# Editing a minibinder against a four-helix bundle

The target is a four-helix bundle protein from Bdellovibrionales, or possibly one domain of it. Its binding site is mostly helical, with nonpolar side chains bordered by polar and charged ones.

Target sequence: MARSKHLKIYQDAYHFTRELYRIKLKLPKALKYDLGEQISSSALRMLKGVVVANGSKNKNSSLQVVTLEIEVIWVFLRMLLDLQGISKGEFNLLSERLVEISKQNNNWRSWAKKVDTAVEIV

Starting binder, 70 residues: MLSPRQRARLVAILLRVASIYEDGASSLDRFVRSTPGMPSSEAGRRALAQVRLYRRQARRMRRLADRLRQ

Folding the sequences together gives this model.
């Protein structure tokens, strides 16, 4: 946990998750306990995946979990916009943050593959 | 209250999410089972627990979609 705090992807995922929780608290009842709960739970699983990946030698499966949850978050985020649970401005801000997390996760996955291949050859 | 169009859109999204979870579960399951020694390892056991979680999530999404269709 303490070592994860120094990773940029952890900081970005943490702030993204926190922002979703603040939005969830403001959602109308019709959206809060279904869509709001689902996207927030997905964001927490993404954050957990980052923490587990940081603490694991074999990062591939943990980072694959992060990739999957990012995909789910995109689907729910678009639905929140479509149902007017968030503004277009909020959607754009959250989208920019999620893109940055996705890029860092992709870079980390590429690095993890490279390390795994090198170890296997040696 | 959701309009019929909004409800149909939400149903489609929930079914799409269910498919994402199921595809992820199947992919992870294949990775673990095709990797020598992995199914019995600690990492493999954690991964198989994740497979089960994702299959539960897929079923949950389908149940929510079914309820919205009624």
């Amino acid at each position: 946990m303490a070592r994860s705090k120094h990773l940029k992807i952890y900081q970005d995922a943490y702030h993204f998750t926190r922002e979703l929780y603040r939005i969830k608290l403001k959602l109308p009842k019709a959206l809060k306990y279904d869509l709001g709960e689902q996207i927030s739970s997905s964001a927490l699983r993404m954050l957990k995946g980052v923490v587990v990946a940081n603490g694991s030698k074999n990062k591939n499966s943990s980072l694959q979990v992060v990739t999957l949850e990012i995909e789910v978050i995109w689907v729910f985020l678009r639905m929140l916009l479509d149902l007017q649970g968030i503004s277009k401005g909020e959607f754009n801000l959250l989208s920019e943050r999620l893109v940055e997390i996705s890029k860092q996760n992709n870079n980390w996955r590429s690095w993890a593959k490279k390390v795994d291949t090198a170890v296997e050859i040696v | 209250m959701l309009s019929p169009r909004q409800r149909a859109r939400l149903v489609a999204i929930l079914l799409r999410v269910a498919s994402i979870y199921e595809d992820g579960a199947s992919s992870l399951d294949r990775f673990v089972r095709s990797t020598p020694g992995m199914p019995s390892s600690e990492a493999g056991r954690r991964a198989l627990a994740q497979v089960r979680l994702y299959r539960r999530q897929a079923r949950r999404m389908r149940r929510l979609a079914d309820r919205l269709r009624q």

The binder's first helix lays I13, L14, V17, I20 and Y21 along target L68, V72, V75, F76 and M79, while its second helix meets target Q38, V65 and L68. All structures and outcomes here are computed, and none is confirmed by experiment.

Each step edits the binder and is compared with the incumbent, the best design so far.

## Step 1: Y21H

What happens when histidine replaces this first-helix tyrosine?

Result: The edit is predicted to be harmful and is dropped. Y21 hydrogen-bonds to target R45 and E69 and packs against L68, E69 and V72. Histidine keeps only V72, probably because it is too short to reach the polar partners.

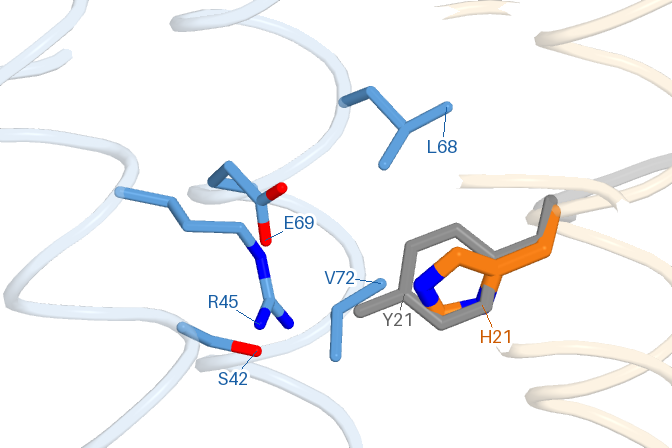
Y21H beside target R45, E69 and V72, with the old side chain gray, the new one orange and target residues blue. Here and below, any dashes link polar atoms that lie close in one sampled model; the description keeps to bonds found in a majority of the models.

## Step 2: I20V

How does a slightly smaller neighbor of Y21 fare?

Result: The modelled interface deteriorates sharply, so I20 stays. Valine retains target V72 but loses L68 and E71, and binder Y21 loses its hydrogen bond to E69. Isoleucine's extra carbon may help seat this part of the helix.

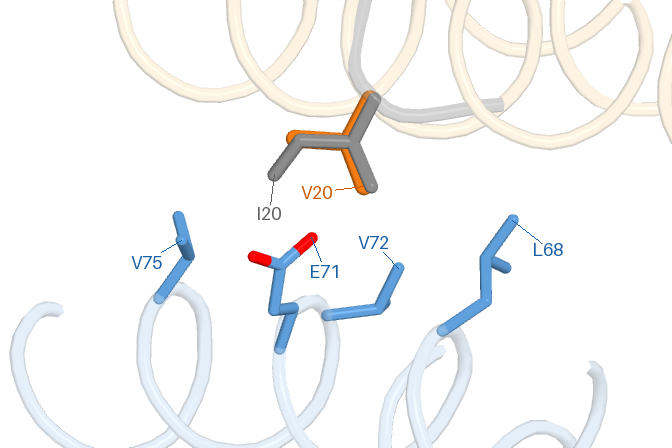
I20V with target L68, E71, V72 and V75.

## Step 3: R9A

What does trimming this arginine early in the first helix do?

Result: Computed binding hardly moves, and the incumbent stands. Alanine gives up the salt bridge to target D82 but still packs against M79, suggesting that the charge pair contributes little.

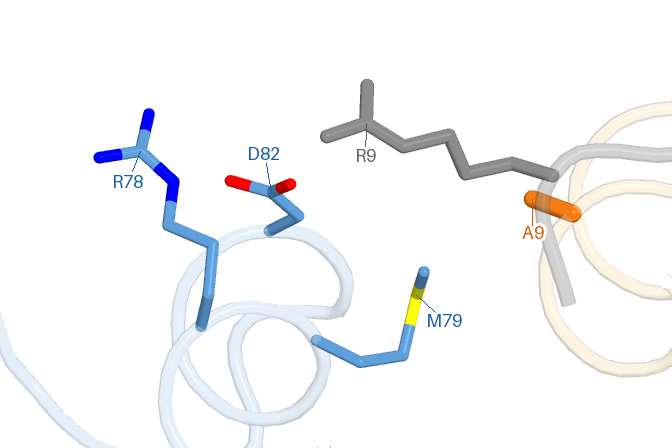
R9A with target R78, M79 and D82.

## Step 4: L14F

How does an aromatic ring compare with leucine here?

Result: This is a better predicted binder and becomes the incumbent. Leucine packs only against target F76, whereas phenylalanine also reaches D34 and Q38, plausibly filling space between target helices. Binder L10 gains contact with target L35, and binder R67 forms a salt bridge with D34.

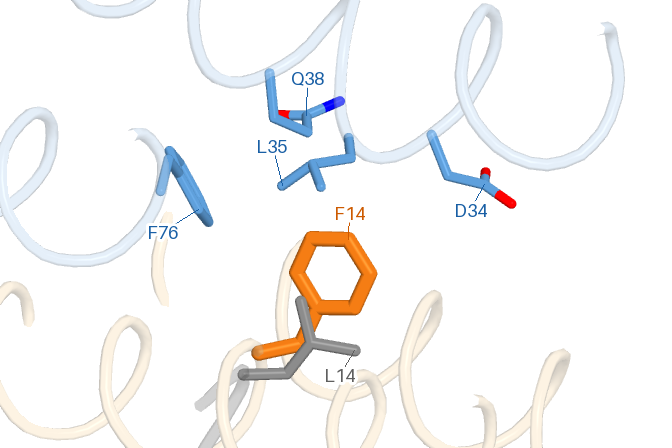
L14F with target D34, L35, Q38 and F76.

## Step 5: R67A

What follows from shortening this arginine late in the second helix?

Result: The edit is predicted to be harmless, but is not adopted. The new salt bridge to target D34 disappears with nothing in its place, so it is unlikely to explain the previous gain.

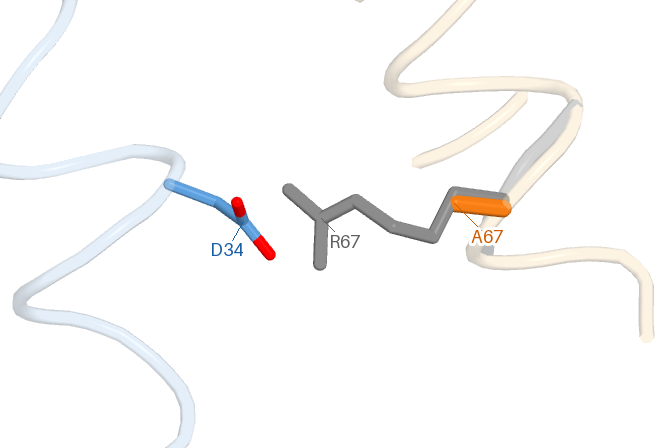
R67A with target D34.

## Step 6: Q57E

What does a negative charge do midway along the second helix?

Result: The modelled interface improves, and E57 is carried forward. Glutamine only grazes target Q38 and R45, while glutamate forms a salt bridge with R45. Binder Y54 and R46 also gain hydrogen bonds, to target E69 and S56 respectively. Closer engagement of R45 and its surroundings may account for the gain.

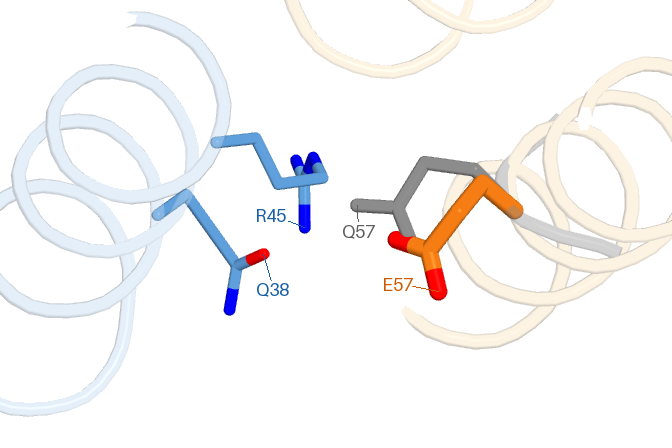
Q57E with target Q38 and R45.

## Step 7: R60K

Does it matter which basic residue sits one turn further on?

Result: Computed binding is about level, and R60 remains. Arginine hydrogen-bonds to target Q38 but lies near the like-charged R45. Lysine loses both the bond and that close approach, changes that may cancel.

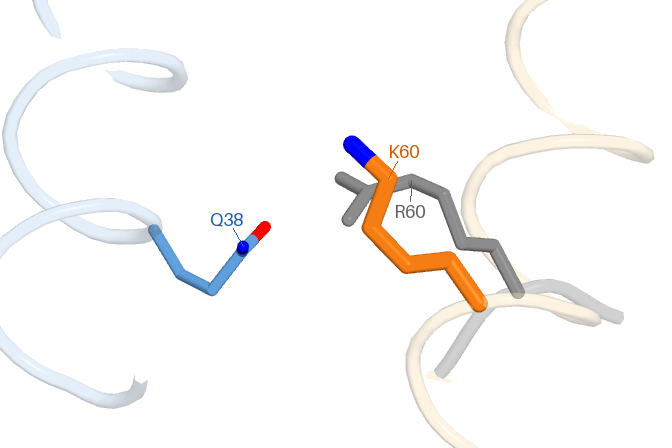
R60K with target Q38.

## Step 8: I13E+F14L

What happens with an acid at 13 and leucine back at 14?

Result: Computed binding goes down steeply, and both edits are discarded. E13 keeps target V75 and M79 but loses F76, while L14 loses D34 and Q38 and only brushes F76. Placing a charge on a nonpolar patch is probably costly, although the pair also undoes an earlier gain, and I13E is not tested alone.

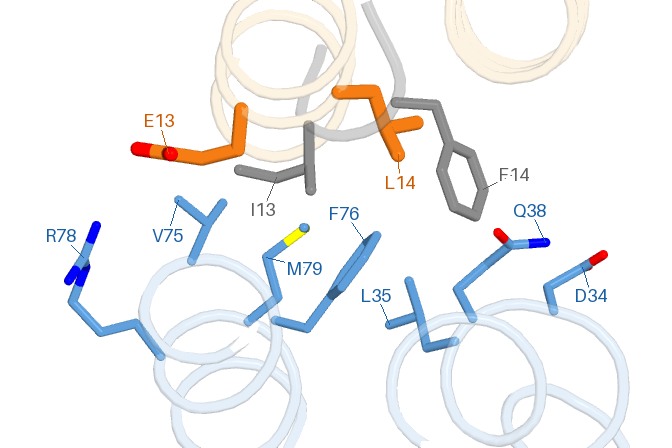
I13E+F14L with target D34, Q38, V75, F76 and M79.

## Step 9: L2F+R46K

How do a ring in the N-terminal loop and a second-helix lysine fare together?

Result: The variant is a much poorer predicted binder and is set aside. F2 packs against target L31 and L83, where leucine only skims A30 and L31. K46 loses arginine's packing on V52 and hydrogen bond to S56, and binder F14 shifts from target D34 to L35. Neither edit can be singled out as the cause.

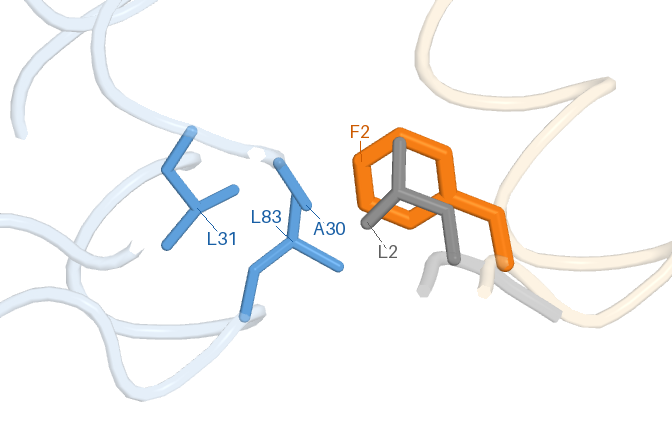
L2F with target A30, L31 and L83.

## Step 10: S34A

What does removing a hydroxyl late in the first helix do?

Result: The modelled interface is essentially unchanged, so S34 stays. Neither side chain makes lasting contact with the target, which fits the outcome.

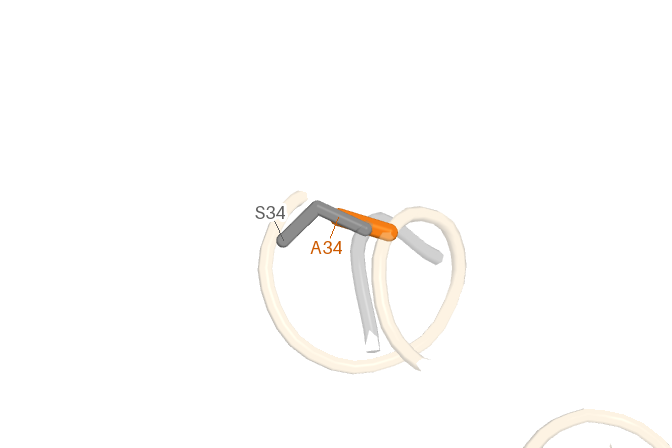
S34A, with no target residue close enough to draw.

## Step 11: S27M

How does a longer, nonpolar side chain fare at this first-helix position?

Result: Computed binding goes down, and the edit is dropped. Methionine, like serine, only grazes target Q64. Elsewhere, binder R46 loses its bond to S56, and packing on target E69 passes from Y54 to Y21. These contacts do not clearly explain the decline.

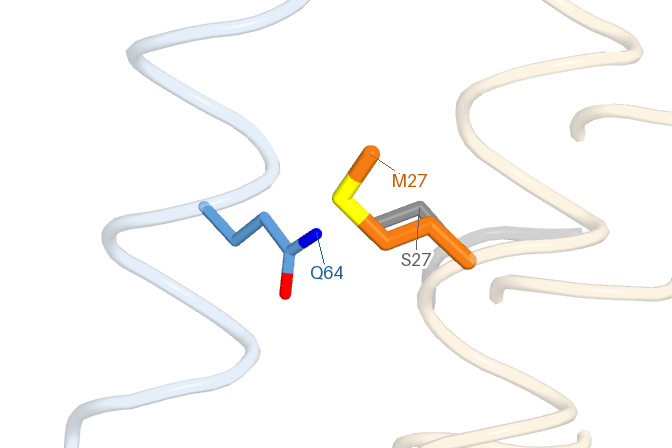
S27M with target Q64.

## Step 12: L64F

What does a ring do toward the end of the second helix?

Result: The swap is predicted to be harmless, with no gain, and L64 is retained. Both residues pack against target Q38, so the added bulk finds no new partner.

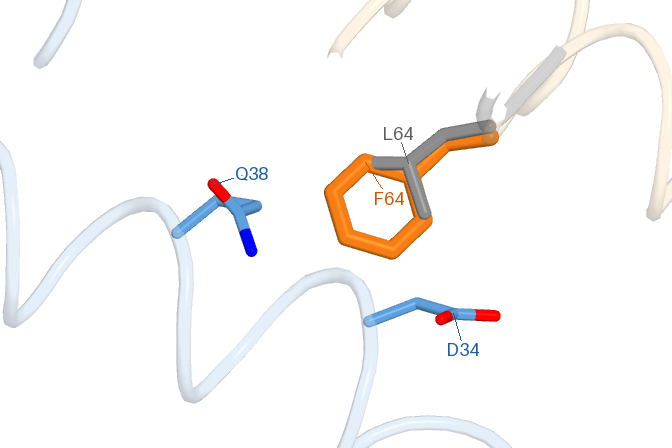
L64F with target D34 and Q38.

## Step 13: G24F+F31Q

What happens when the first helix gains one ring and loses another?

Result: The pair is predicted to be helpful and enters the incumbent. Glycine scarcely reaches target L68, whereas F24 packs against Q64 and L68. Position 31 moves from target N60 to I121. Binder Y21 adds a hydrogen bond to target S42, though I20 loses V72. Filling the space beside glycine is a plausible benefit, but neither edit is tested separately.

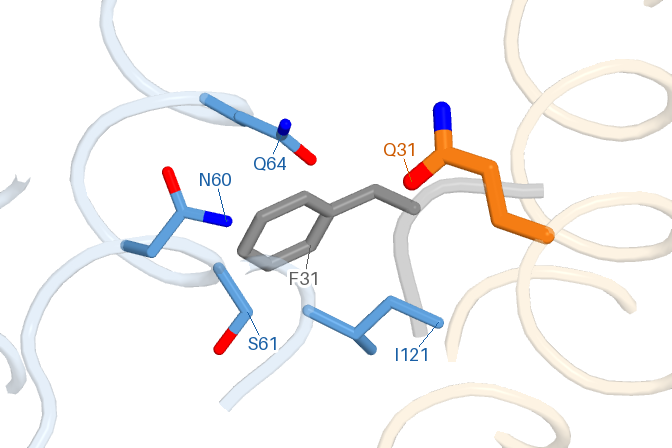
F31Q with target N60, S61, Q64 and I121.

## Step 14: L68Y

How does tyrosine fare near the binder's C-terminus?

Result: Computed binding holds steady, and the incumbent is kept. Tyrosine packs against and hydrogen-bonds to target D34, which leucine hardly contacts. However, binder L10 loses target L35 and F14 loses Q38, possibly offsetting the addition.

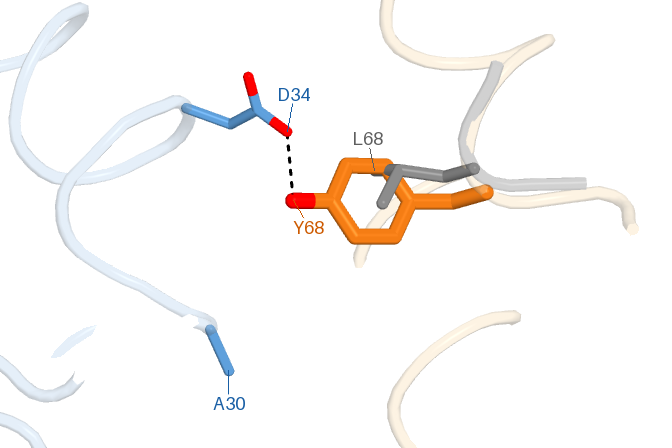
L68Y with target A30 and D34.

## Step 15: Q50H

What does histidine do in place of this second-helix glutamine?

Result: The variant is neither a better nor a poorer predicted binder, so Q50 stays. Histidine packs against target S61 and V65, where glutamine now only brushes V65, and binder A43 and R46 reach target N58. More contacts at this edge bring no evident advantage.

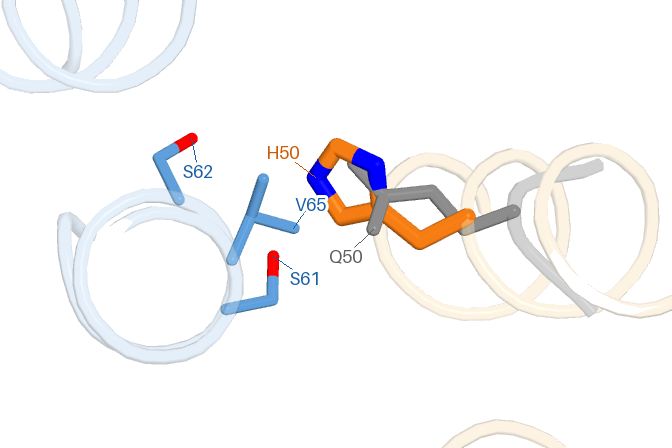
Q50H with target S61, S62 and V65.

## Step 16: E57V

What happens when position 57 becomes small and nonpolar?

Result: The edit is predicted to be harmless, though E57 is retained. Valine cannot form the salt bridge but still packs against target R45, and binder Y21 loses its bond to S42. Since glutamine hardly engages R45, close contact may matter more here than charge.

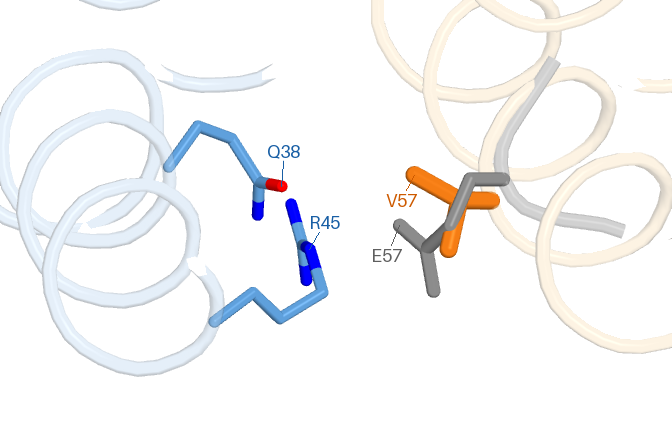
E57V with target Q38 and R45.

## Step 17: R9Y+S27A

How do tyrosine at 9 and alanine at 27 fare together?

Result: The modelled interface shows no clear change, and neither edit is adopted. Y9 preserves packing on target M79 and D82, replacing the salt bridge with a hydrogen bond. Position 27 has no lasting target contact before or after. As with R9A, the charge at 9 appears dispensable.

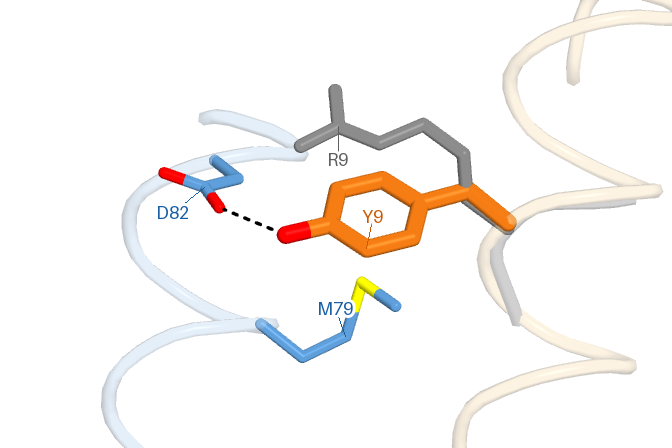
R9Y with target M79 and D82.

## The final design

The best design carries L14F, Q57E and G24F+F31Q. It is a far better predicted binder than the start, and its interface is modelled with confidence.

Final sequence: MLSPRQRARLVAIFLRVASIYEDFASSLDRQVRSTPGMPSSEAGRRALAQVRLYRREARRMRRLADRLRQ

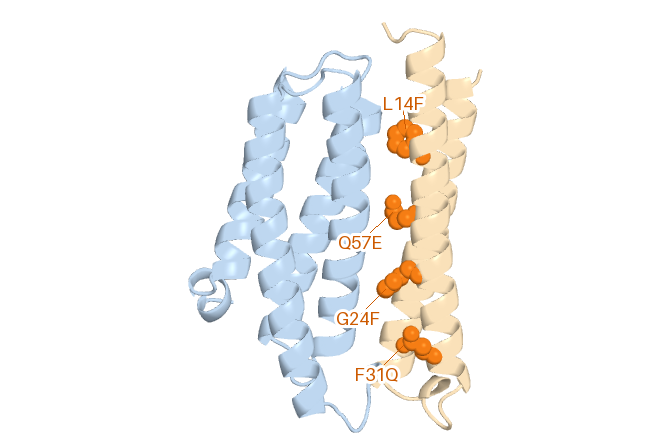
The final complex, with the target pale blue, the binder pale orange and side chains that differ from the start as orange spheres.

## What this target wants

The predictions favor a nonpolar first-helix face, with binder I13 and V17 covering target V75 and F76, and an aromatic F14 spanning F76, D34 and Q38. They favor isoleucine over valine at 20, and a tyrosine at 21 that combines packing with hydrogen bonds to target R45 and E69. F24 against target Q64 and L68 is favored in combination with Q31 against I121.

On the second helix, Y54 packs around target V65 and L68 and hydrogen-bonds to E69. Position 57 does best in the models when it sits against target R45, as either glutamate or valine.

The predictions argue against shortening I20 or Y21, against methionine at 27, and against the pairs I13E+F14L and L2F+R46K. The salt bridges to target D34 and D82 appear optional, and the edits tried at binder positions 34, 50, 60, 64 and 68 leave computed binding about where it is.